A tryptophan at the end of a helix is the landmark of this site on aminoalkylphosphonic acid N-acetyltransferase from Eubacteriales. Beside it runs a hydrophobic strip of leucine and methionine side chains, bordered by charged ones. The binder is a three-helix minibinder of 67 residues.

Target sequence: MLRLCEPTDGLNIWQINCEDLGYEVPLDLCESQLKKVLKNPEHCIFVYECDGQVVGYIHAQRYDVTYANPLVNVLGLAVKKAYRRNGIGGLLLLMVEDWAREIGAEGIRLNSGARRTAAHAFYEAWGYTCRKEQRNYFKSLID

Starting binder: MEKFYKRLLKALKRYFKRSKGNPELKKNLQNLIEIFEKHLSKTTDKEEKEYLKEVIKILKEMLKEMQ

This is the structural model for those sequences.
Amino acid sequence: MLRLCEPTDGLNIWQINCEDLGYEVPLDLCESQLKKVLKNPEHCIFVYECDGQVVGYIHAQRYDVTYANPLVNVLGLAVKKAYRRNGIGGLLLLMVEDWAREIGAEGIRLNSGARRTAAHAFYEAWGYTCRKEQRNYFKSLID
Amino acid sequence: MEKFYKRLLKALKRYFKRSKGNPELKKNLQNLIEIFEKHLSKTTDKEEKEYLKEVIKILKEMLKEMQ
Repeated sequence: MLRLCEPTDGLNIWQINCEDLGYEVPLDLCESQLKKVLKNPEHCIFVYECDGQVVGYIHAQRYDVTYANPLVNVLGLAVKKAYRRNGIGGLLLLMVEDWAREIGAEGIRLNSGARRTAAHAFYEAWGYTCRKEQRNYFKSLID
Repeated sequence: MEKFYKRLLKALKRYFKRSKGNPELKKNLQNLIEIFEKHLSKTTDKEEKEYLKEVIKILKEMLKEMQ
């Protein structure tokens, strides 16, 4: 079942983050961040539920810059390994595209890791085009 | 429930219209039908069954249009 994410989905989202995206963080961090995101009208999360369990999700946000008309950025898209390659990811993409149109965005943009070749083929199969490559820089602000 | 399924149907119809030149369109539609047929076979909610039947019907009509 395709639906909007609810705060009670935190455990399932956390499991997907750990097992399918490789982000190993505490459950209460995931739940705290999810609650904040769900209260923010600039964010949207859709889930696909199967057998009483969330098996995939997509997280998107409004993307406003001073040199383009409004876009939507996809922050994350994951489907549990057992449910991949059967169209769930595409369905989640279509719902974000509908939401983007509803809020007046002219397109979807996202980054996908350079080595995620299966993800690249997936996005192309659903009509996305690779436009450029980017470097990801980080600096810790924790003393 | 009804409002969300109306949004879903709108999204699927738009996808079909905009993707007619995409060589993956037929495979994507077939995969979507499988998803909804599996969901239909498992749900016990009478209202959800009716929505899923309509979604599946529309997707199958899209496949027929491609032939």

All structures here are computed, and the effect of each mutation is inferred from them rather than measured.

On the binder's first helix, Phe4 rests against the target's Leu2, Arg3, Phe46 and Met95, Arg7 pairs with its Asp98 and Glu102, and Tyr15 meets the landmark Trp126. The second helix lays Leu32 and Phe36 against target Leu91. This design is our first lead.

## Trial 1: Position 28

The binder with isoleucine in place of Asn28 should bind the target less avidly than the current lead. From the second helix, asparagine touches target Trp126 and hydrogen-bonds to the backbone of target Ala125. Isoleucine keeps the packing but has no polar group for the bond, a likely reason for the decline. Asn28 stays.

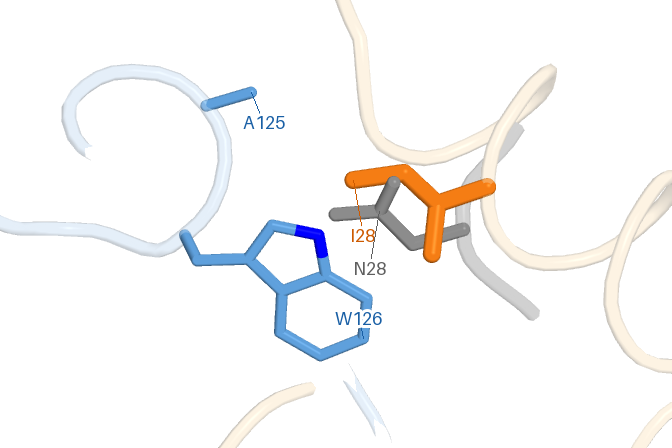
Isoleucine in place of Asn28 near target Ala125 and Trp126, with the old side chain gray, the new one orange and target residues blue. Each close-up shows one of several predicted models, with close polar atoms joined by dashes; the text goes by what most predictions agree on, which may be fewer bonds.

## Trial 2: Positions 15 and 35

Carrying lysine in place of Tyr15 and leucine in place of Ile35, the binder is predicted to bind far worse than the current lead. Lysine still reaches target Leu94 and Trp126, even bonding to the latter's backbone, while leucine loses touch with target Gly87. The binder's Asn22 and Asn28 both lose their bonds to target Ala125. Removing the aromatic ring may matter, but the two effects cannot be separated, and both mutations are dropped.

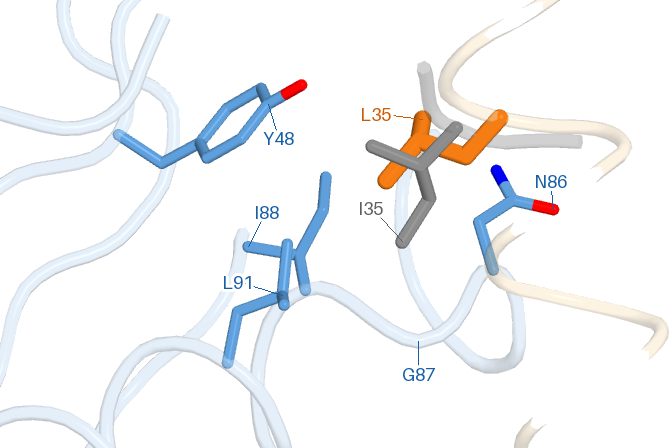
Leucine in place of Ile35, with target Tyr48, Asn86, Gly87, Ile88 and Leu91.

## Trial 3: Positions 28 and 36

With leucine in place of Asn28 and isoleucine in place of Phe36, the binder is expected to be a far looser partner. No reliable bound arrangement emerges, so we can reason only from the old contacts. Leucine cannot hydrogen-bond to target Ala125 through its side chain, and isoleucine may cover target Leu91 less well than a ring. Neither is kept.

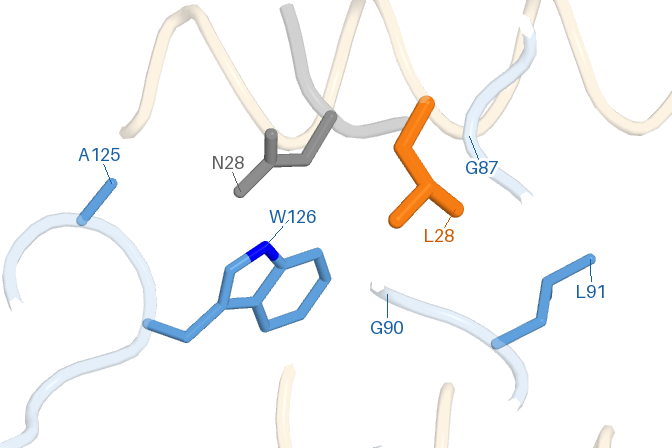
Leucine in place of Asn28, near target Leu91, Ala125 and Trp126.

## Trial 4: Positions 32 and 39

The binder with lysine in place of Leu32 and phenylalanine in place of His39 should bind far less avidly than the current lead. Its placement becomes uncertain. In the lead, Leu32 lies against target Leu91 and Trp126, and His39 against target Met1. Burying a charge at position 32 is a plausible cause, though phenylalanine may contribute. The lead stands.

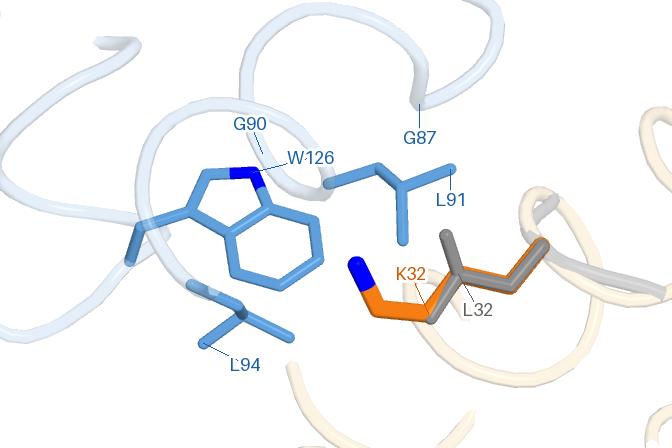
Lysine in place of Leu32, overlaid on the lead's pose near target Leu91, Leu94 and Trp126.

## Trial 5: Positions 22 and 35

Carrying glutamine in place of Asn22 and methionine in place of Ile35, the binder is modelled as binding much like the current lead. The loop residue gives up its bond to target Ala125, suggesting that this particular bond is dispensable. Methionine, also hydrophobic, preserves contact with target Tyr48, Asn86 and Ile88. Neither is adopted.

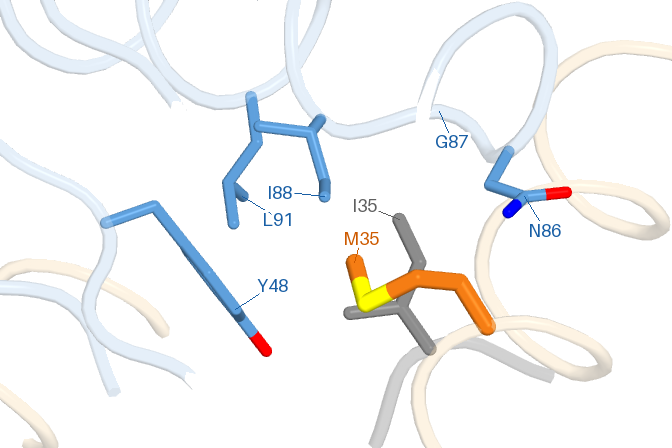
Methionine in place of Ile35, among target Tyr48, Asn86 and Ile88.

## Trial 6: Positions 4 and 39

If the binder has isoleucine in place of Phe4 and aspartate in place of His39, the target should find it a tighter partner. Isoleucine touches the same target residues as phenylalanine did. Aspartate trades histidine's contact with target Met1 for a hydrogen bond to target Tyr48, whose hydroxyl suits a carboxylate. The binder's Leu8 and Ala11 also settle onto target Leu2 and Leu94, respectively. Either the new bond or closer seating of the first helix could explain the gain. Both mutations enter the current lead.

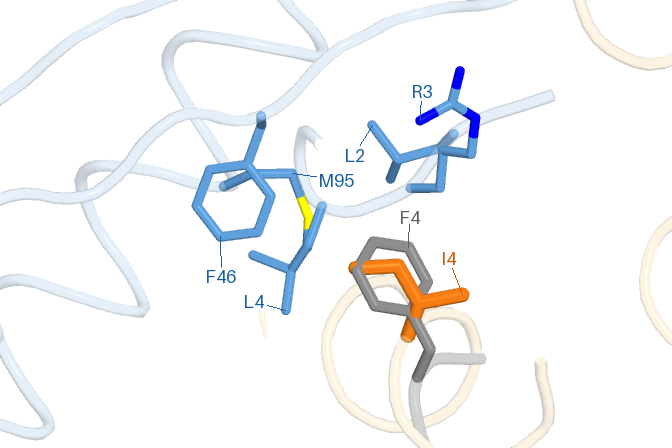
Isoleucine in place of Phe4, with target Leu2, Arg3, Phe46 and Met95.

## Trial 7: Positions 7 and 19

The binder with lysine in place of Arg7 and glutamine in place of Ser19 should bind about as avidly as the current lead. Lysine loses contact with target Met95 but retains the salt bridges to Asp98 and Glu102. In the loop, where serine makes no lasting contact, glutamine only grazes target Trp126 and Gly127. The lead is unchanged.

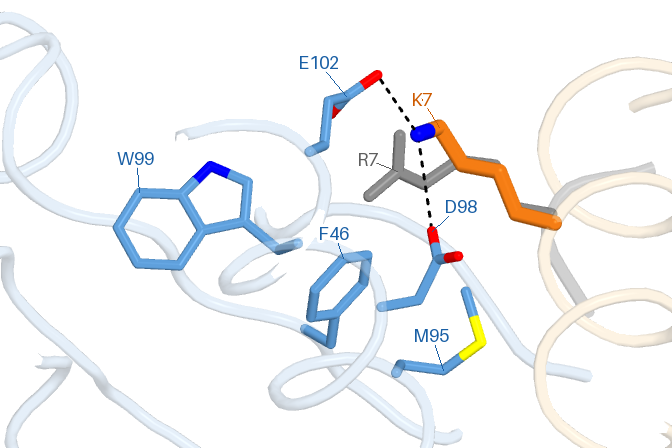
Lysine in place of Arg7, near target Met95, Asp98 and Glu102.

## Trial 8: Position 53

Carrying arginine in place of Lys53, the binder is predicted to bind like the current lead. On the third helix, neither side chain steadily engages the target, and the charge is conserved. Lys53 remains.

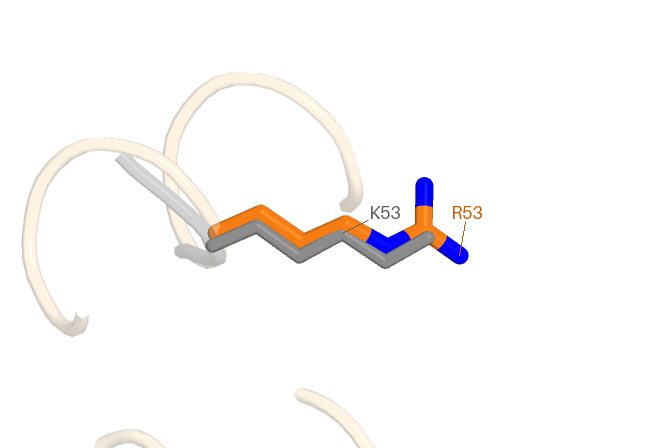
Arginine in place of Lys53, with no target residue near enough to show.

## Trial 9: Positions 3 and 14

With alanine in place of both Lys3 and Arg14, the binder is expected to be a tighter partner. Position 3 makes no steady contact before or after. The binder's Arg14, however, presses against target Arg101, positive charge beside positive charge, whereas alanine scarcely reaches it. Relief of repulsion is the likeliest explanation, although neither mutation is tested alone. Both are carried forward.

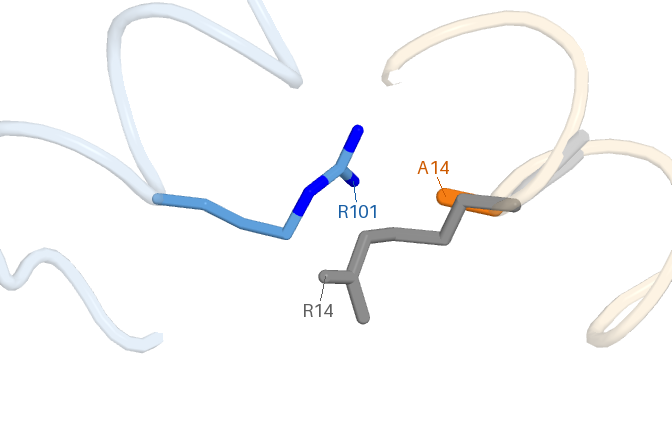
Alanine in place of Arg14, beside target Arg101.

## Trial 10: Position 15

The binder with phenylalanine in place of Tyr15 should bind about as avidly as the current lead. Either ring lies against target Leu94 and Trp126, so the hydroxyl appears to add little. Tyrosine stays.

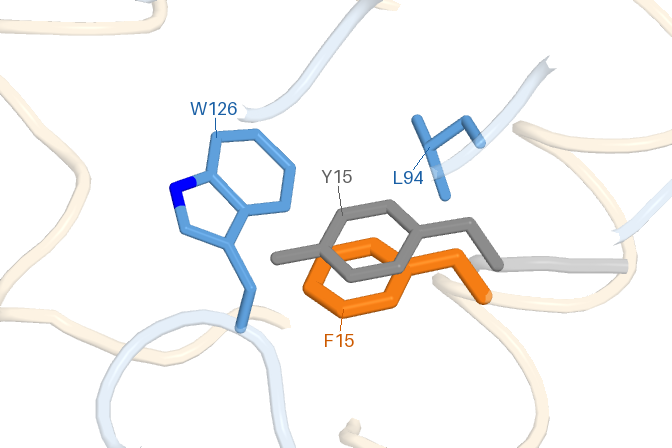
Phenylalanine in place of Tyr15, with target Leu94 and Trp126.

## Trial 11: Position 31

Carrying leucine in place of Asn31, the binder is predicted to bind better than the current lead. This second-helix asparagine only brushes the target loop at Asn86 and Gly87, while leucine packs against both. The binder's Ile35 also gains contact with target Leu91, and its Asp39 with target Met1 and Tyr48. A nonpolar side chain that favors helices probably fills out this edge of the interface. Leu31 joins the lead.

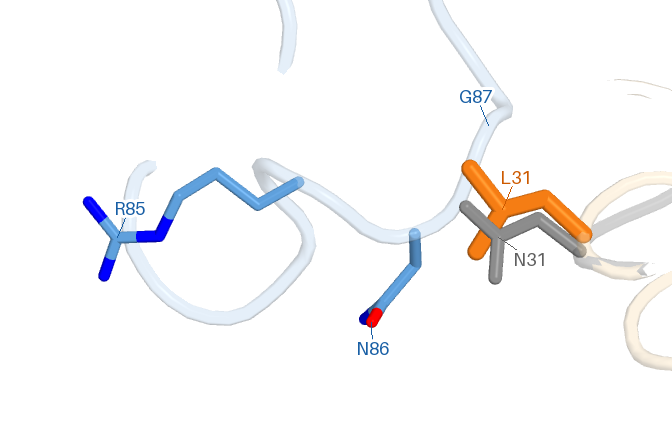
Leucine in place of Asn31, beside target Arg85, Asn86 and Gly87.

## Trial 12: Positions 11 and 32

If the binder has glycine in place of Ala11 and glutamate in place of Leu32, the target should find it a far looser partner. The complex cannot be modelled with confidence. Glycine removes the methyl group that meets target Leu94 and Asp98 and may weaken the helix, while glutamate brings charge to the patch at target Leu91 and Trp126. Either could be responsible, and both are discarded.

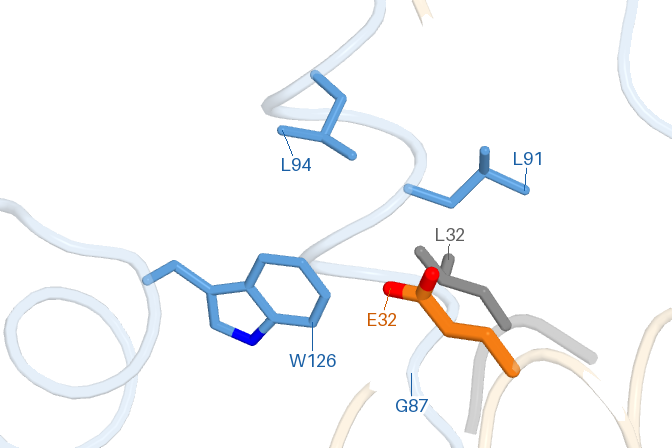
Glutamate in place of Leu32, overlaid on the lead's pose near target Leu91, Leu94 and Trp126.

## Trial 13: Positions 19 and 24

The binder with glutamine in place of Ser19 and histidine in place of Glu24 should bind about as avidly as the current lead. Glutamine again just skims target Trp126 and Gly127. Histidine rests on target Ala125 as glutamate does, so that contact seems not to need a negative charge. Neither is retained.

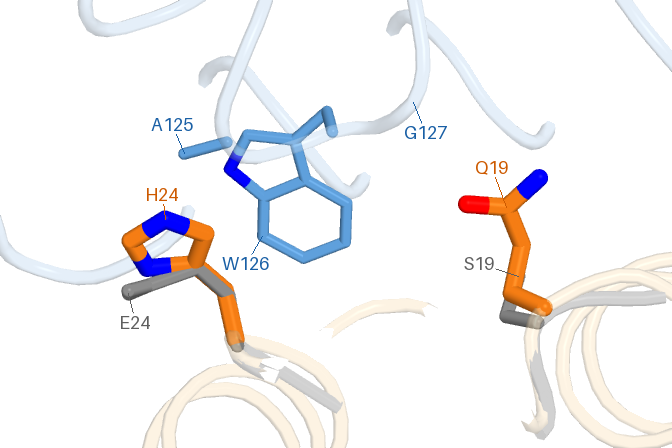
Histidine in place of Glu24 and glutamine in place of Ser19, with target Ala125, Trp126 and Gly127.

## Trial 14: Positions 28 and 52

Carrying alanine in place of both Asn28 and Leu52, the binder is predicted to bind far worse than the current lead. Ala28 touches target Leu91 and Trp126 but loses the bond to Ala125, and position 52 loses a faint contact with target Met1. The binder shifts, and its Arg7 leaves target Phe46 and Met95. This fits an anchoring role for Asn28, though shortening Leu52 might also disturb the binder's fold. The lead holds.

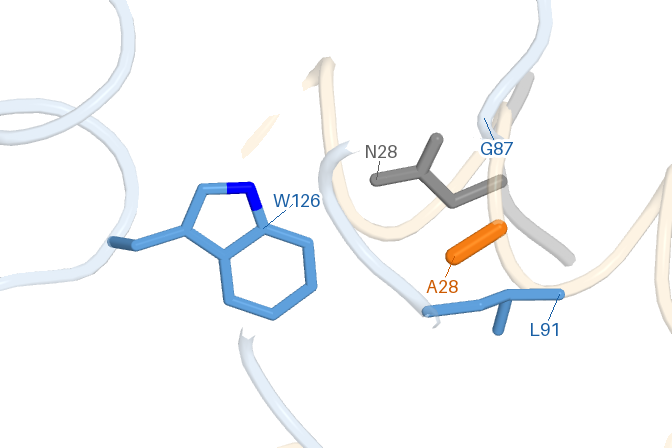
Alanine in place of Asn28 near target Gly87, Leu91 and Trp126, with the old binder overlaid on the new pose.

## Trial 15: Position 7

With lysine alone in place of Arg7, the binder is expected to be an essentially unchanged partner. Arginine lies across target Phe46, Met95, Asp98 and Trp99 and forms salt bridges with Asp98 and Glu102. Lysine keeps only the Glu102 bridge, so arginine's extra contacts apparently count for little. Arg7 stays.

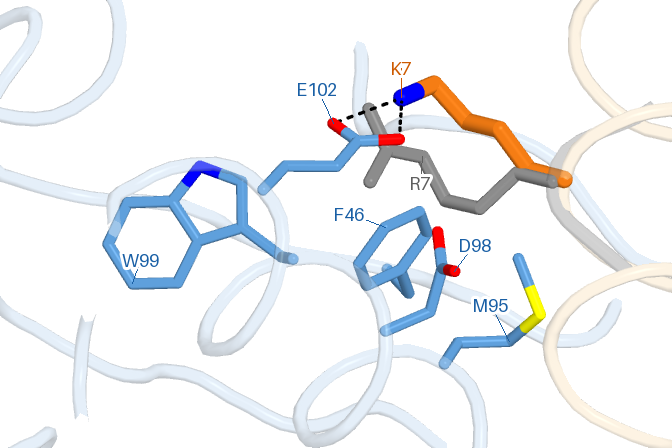
Lysine in place of Arg7, with target Phe46, Met95, Asp98, Trp99 and Glu102.

## Trial 16: Positions 7 and 24

The binder with lysine in place of Arg7 and histidine in place of Glu24 should bind about as avidly as the current lead. Lysine again lacks arginine's packing but here bridges both target Asp98 and Glu102, and histidine maintains the contact with target Ala125. The pair is not adopted.

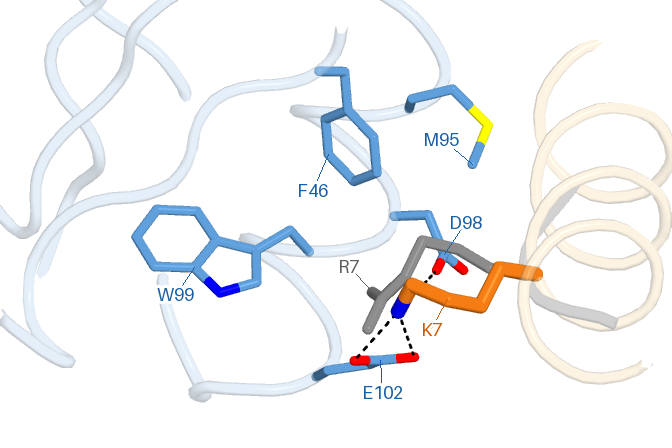
Lysine in place of Arg7, near target Asp98, Trp99 and Glu102.

## Trial 17: Positions 8 and 10

Carrying phenylalanine in place of Leu8 and arginine in place of Lys10, the binder is modelled as binding like the current lead. Phenylalanine stays on target Met95 and exchanges target Leu2 for Leu91, seemingly an even hydrophobic trade. Arginine repeats lysine's salt bridges to target Asp98 and Glu102. The lead is unchanged.

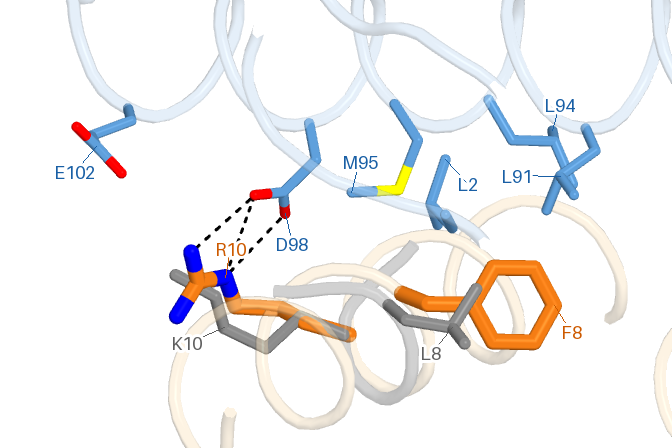
Phenylalanine in place of Leu8 and arginine in place of Lys10, with target Leu2, Leu91, Met95, Asp98 and Glu102.

## Trial 18: Positions 11 and 15

If the binder has glutamate in place of Ala11 and alanine in place of Tyr15, the target should find it a far looser partner. There is no dependable complex to inspect. Judging from the lead, glutamate would crowd target Leu94 and repel Asp98, while alanine removes the ring covering target Leu94 and Trp126. Both are dropped.

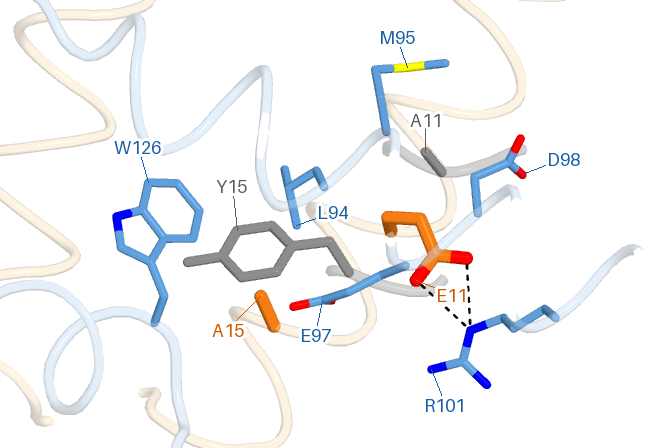
Glutamate in place of Ala11 and alanine in place of Tyr15, near target Leu94, Asp98 and Trp126.

## What the target wants

The best design comes from trial 11 and is predicted to bind far better than the start, with a confidently modelled interface. Its new residues are Ala3, Ile4, Ala14, Leu31 and Asp39.

Final binder: MEAIYKRLLKALKAYFKRSKGNPELKKNLQLLIEIFEKDLSKTTDKEEKEYLKEVIKILKEMLKEMQ

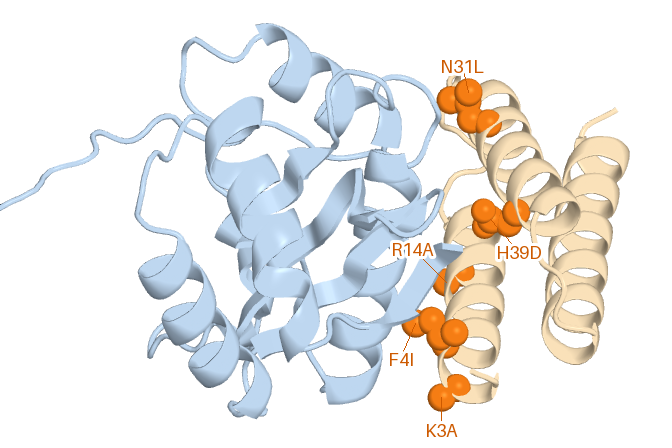
The final complex, with the target pale blue, the binder pale orange and the mutated side chains as orange spheres.

The predictions favor a hydrophobic face across the binder's first two helices: Ile4 and Leu8 by target Met95, a small Ala11 and an aromatic ring at 15 over target Leu94, Leu31 on the target's Asn86 and Gly87, and Leu32, Ile35 and Phe36 around target Leu91.

Around that face, they favor Asn28 bonding to the backbone of target Ala125, Asp39 bonding to target Tyr48, and either lysine or arginine at 7 and 10 opposite target Asp98 and Glu102. They argue against a nonpolar residue at binder position 28 and, on the evidence of paired mutations only, against charge at 32, glycine or glutamate at 11, loss of the ring at 15, and a positive side chain at 14 facing target Arg101.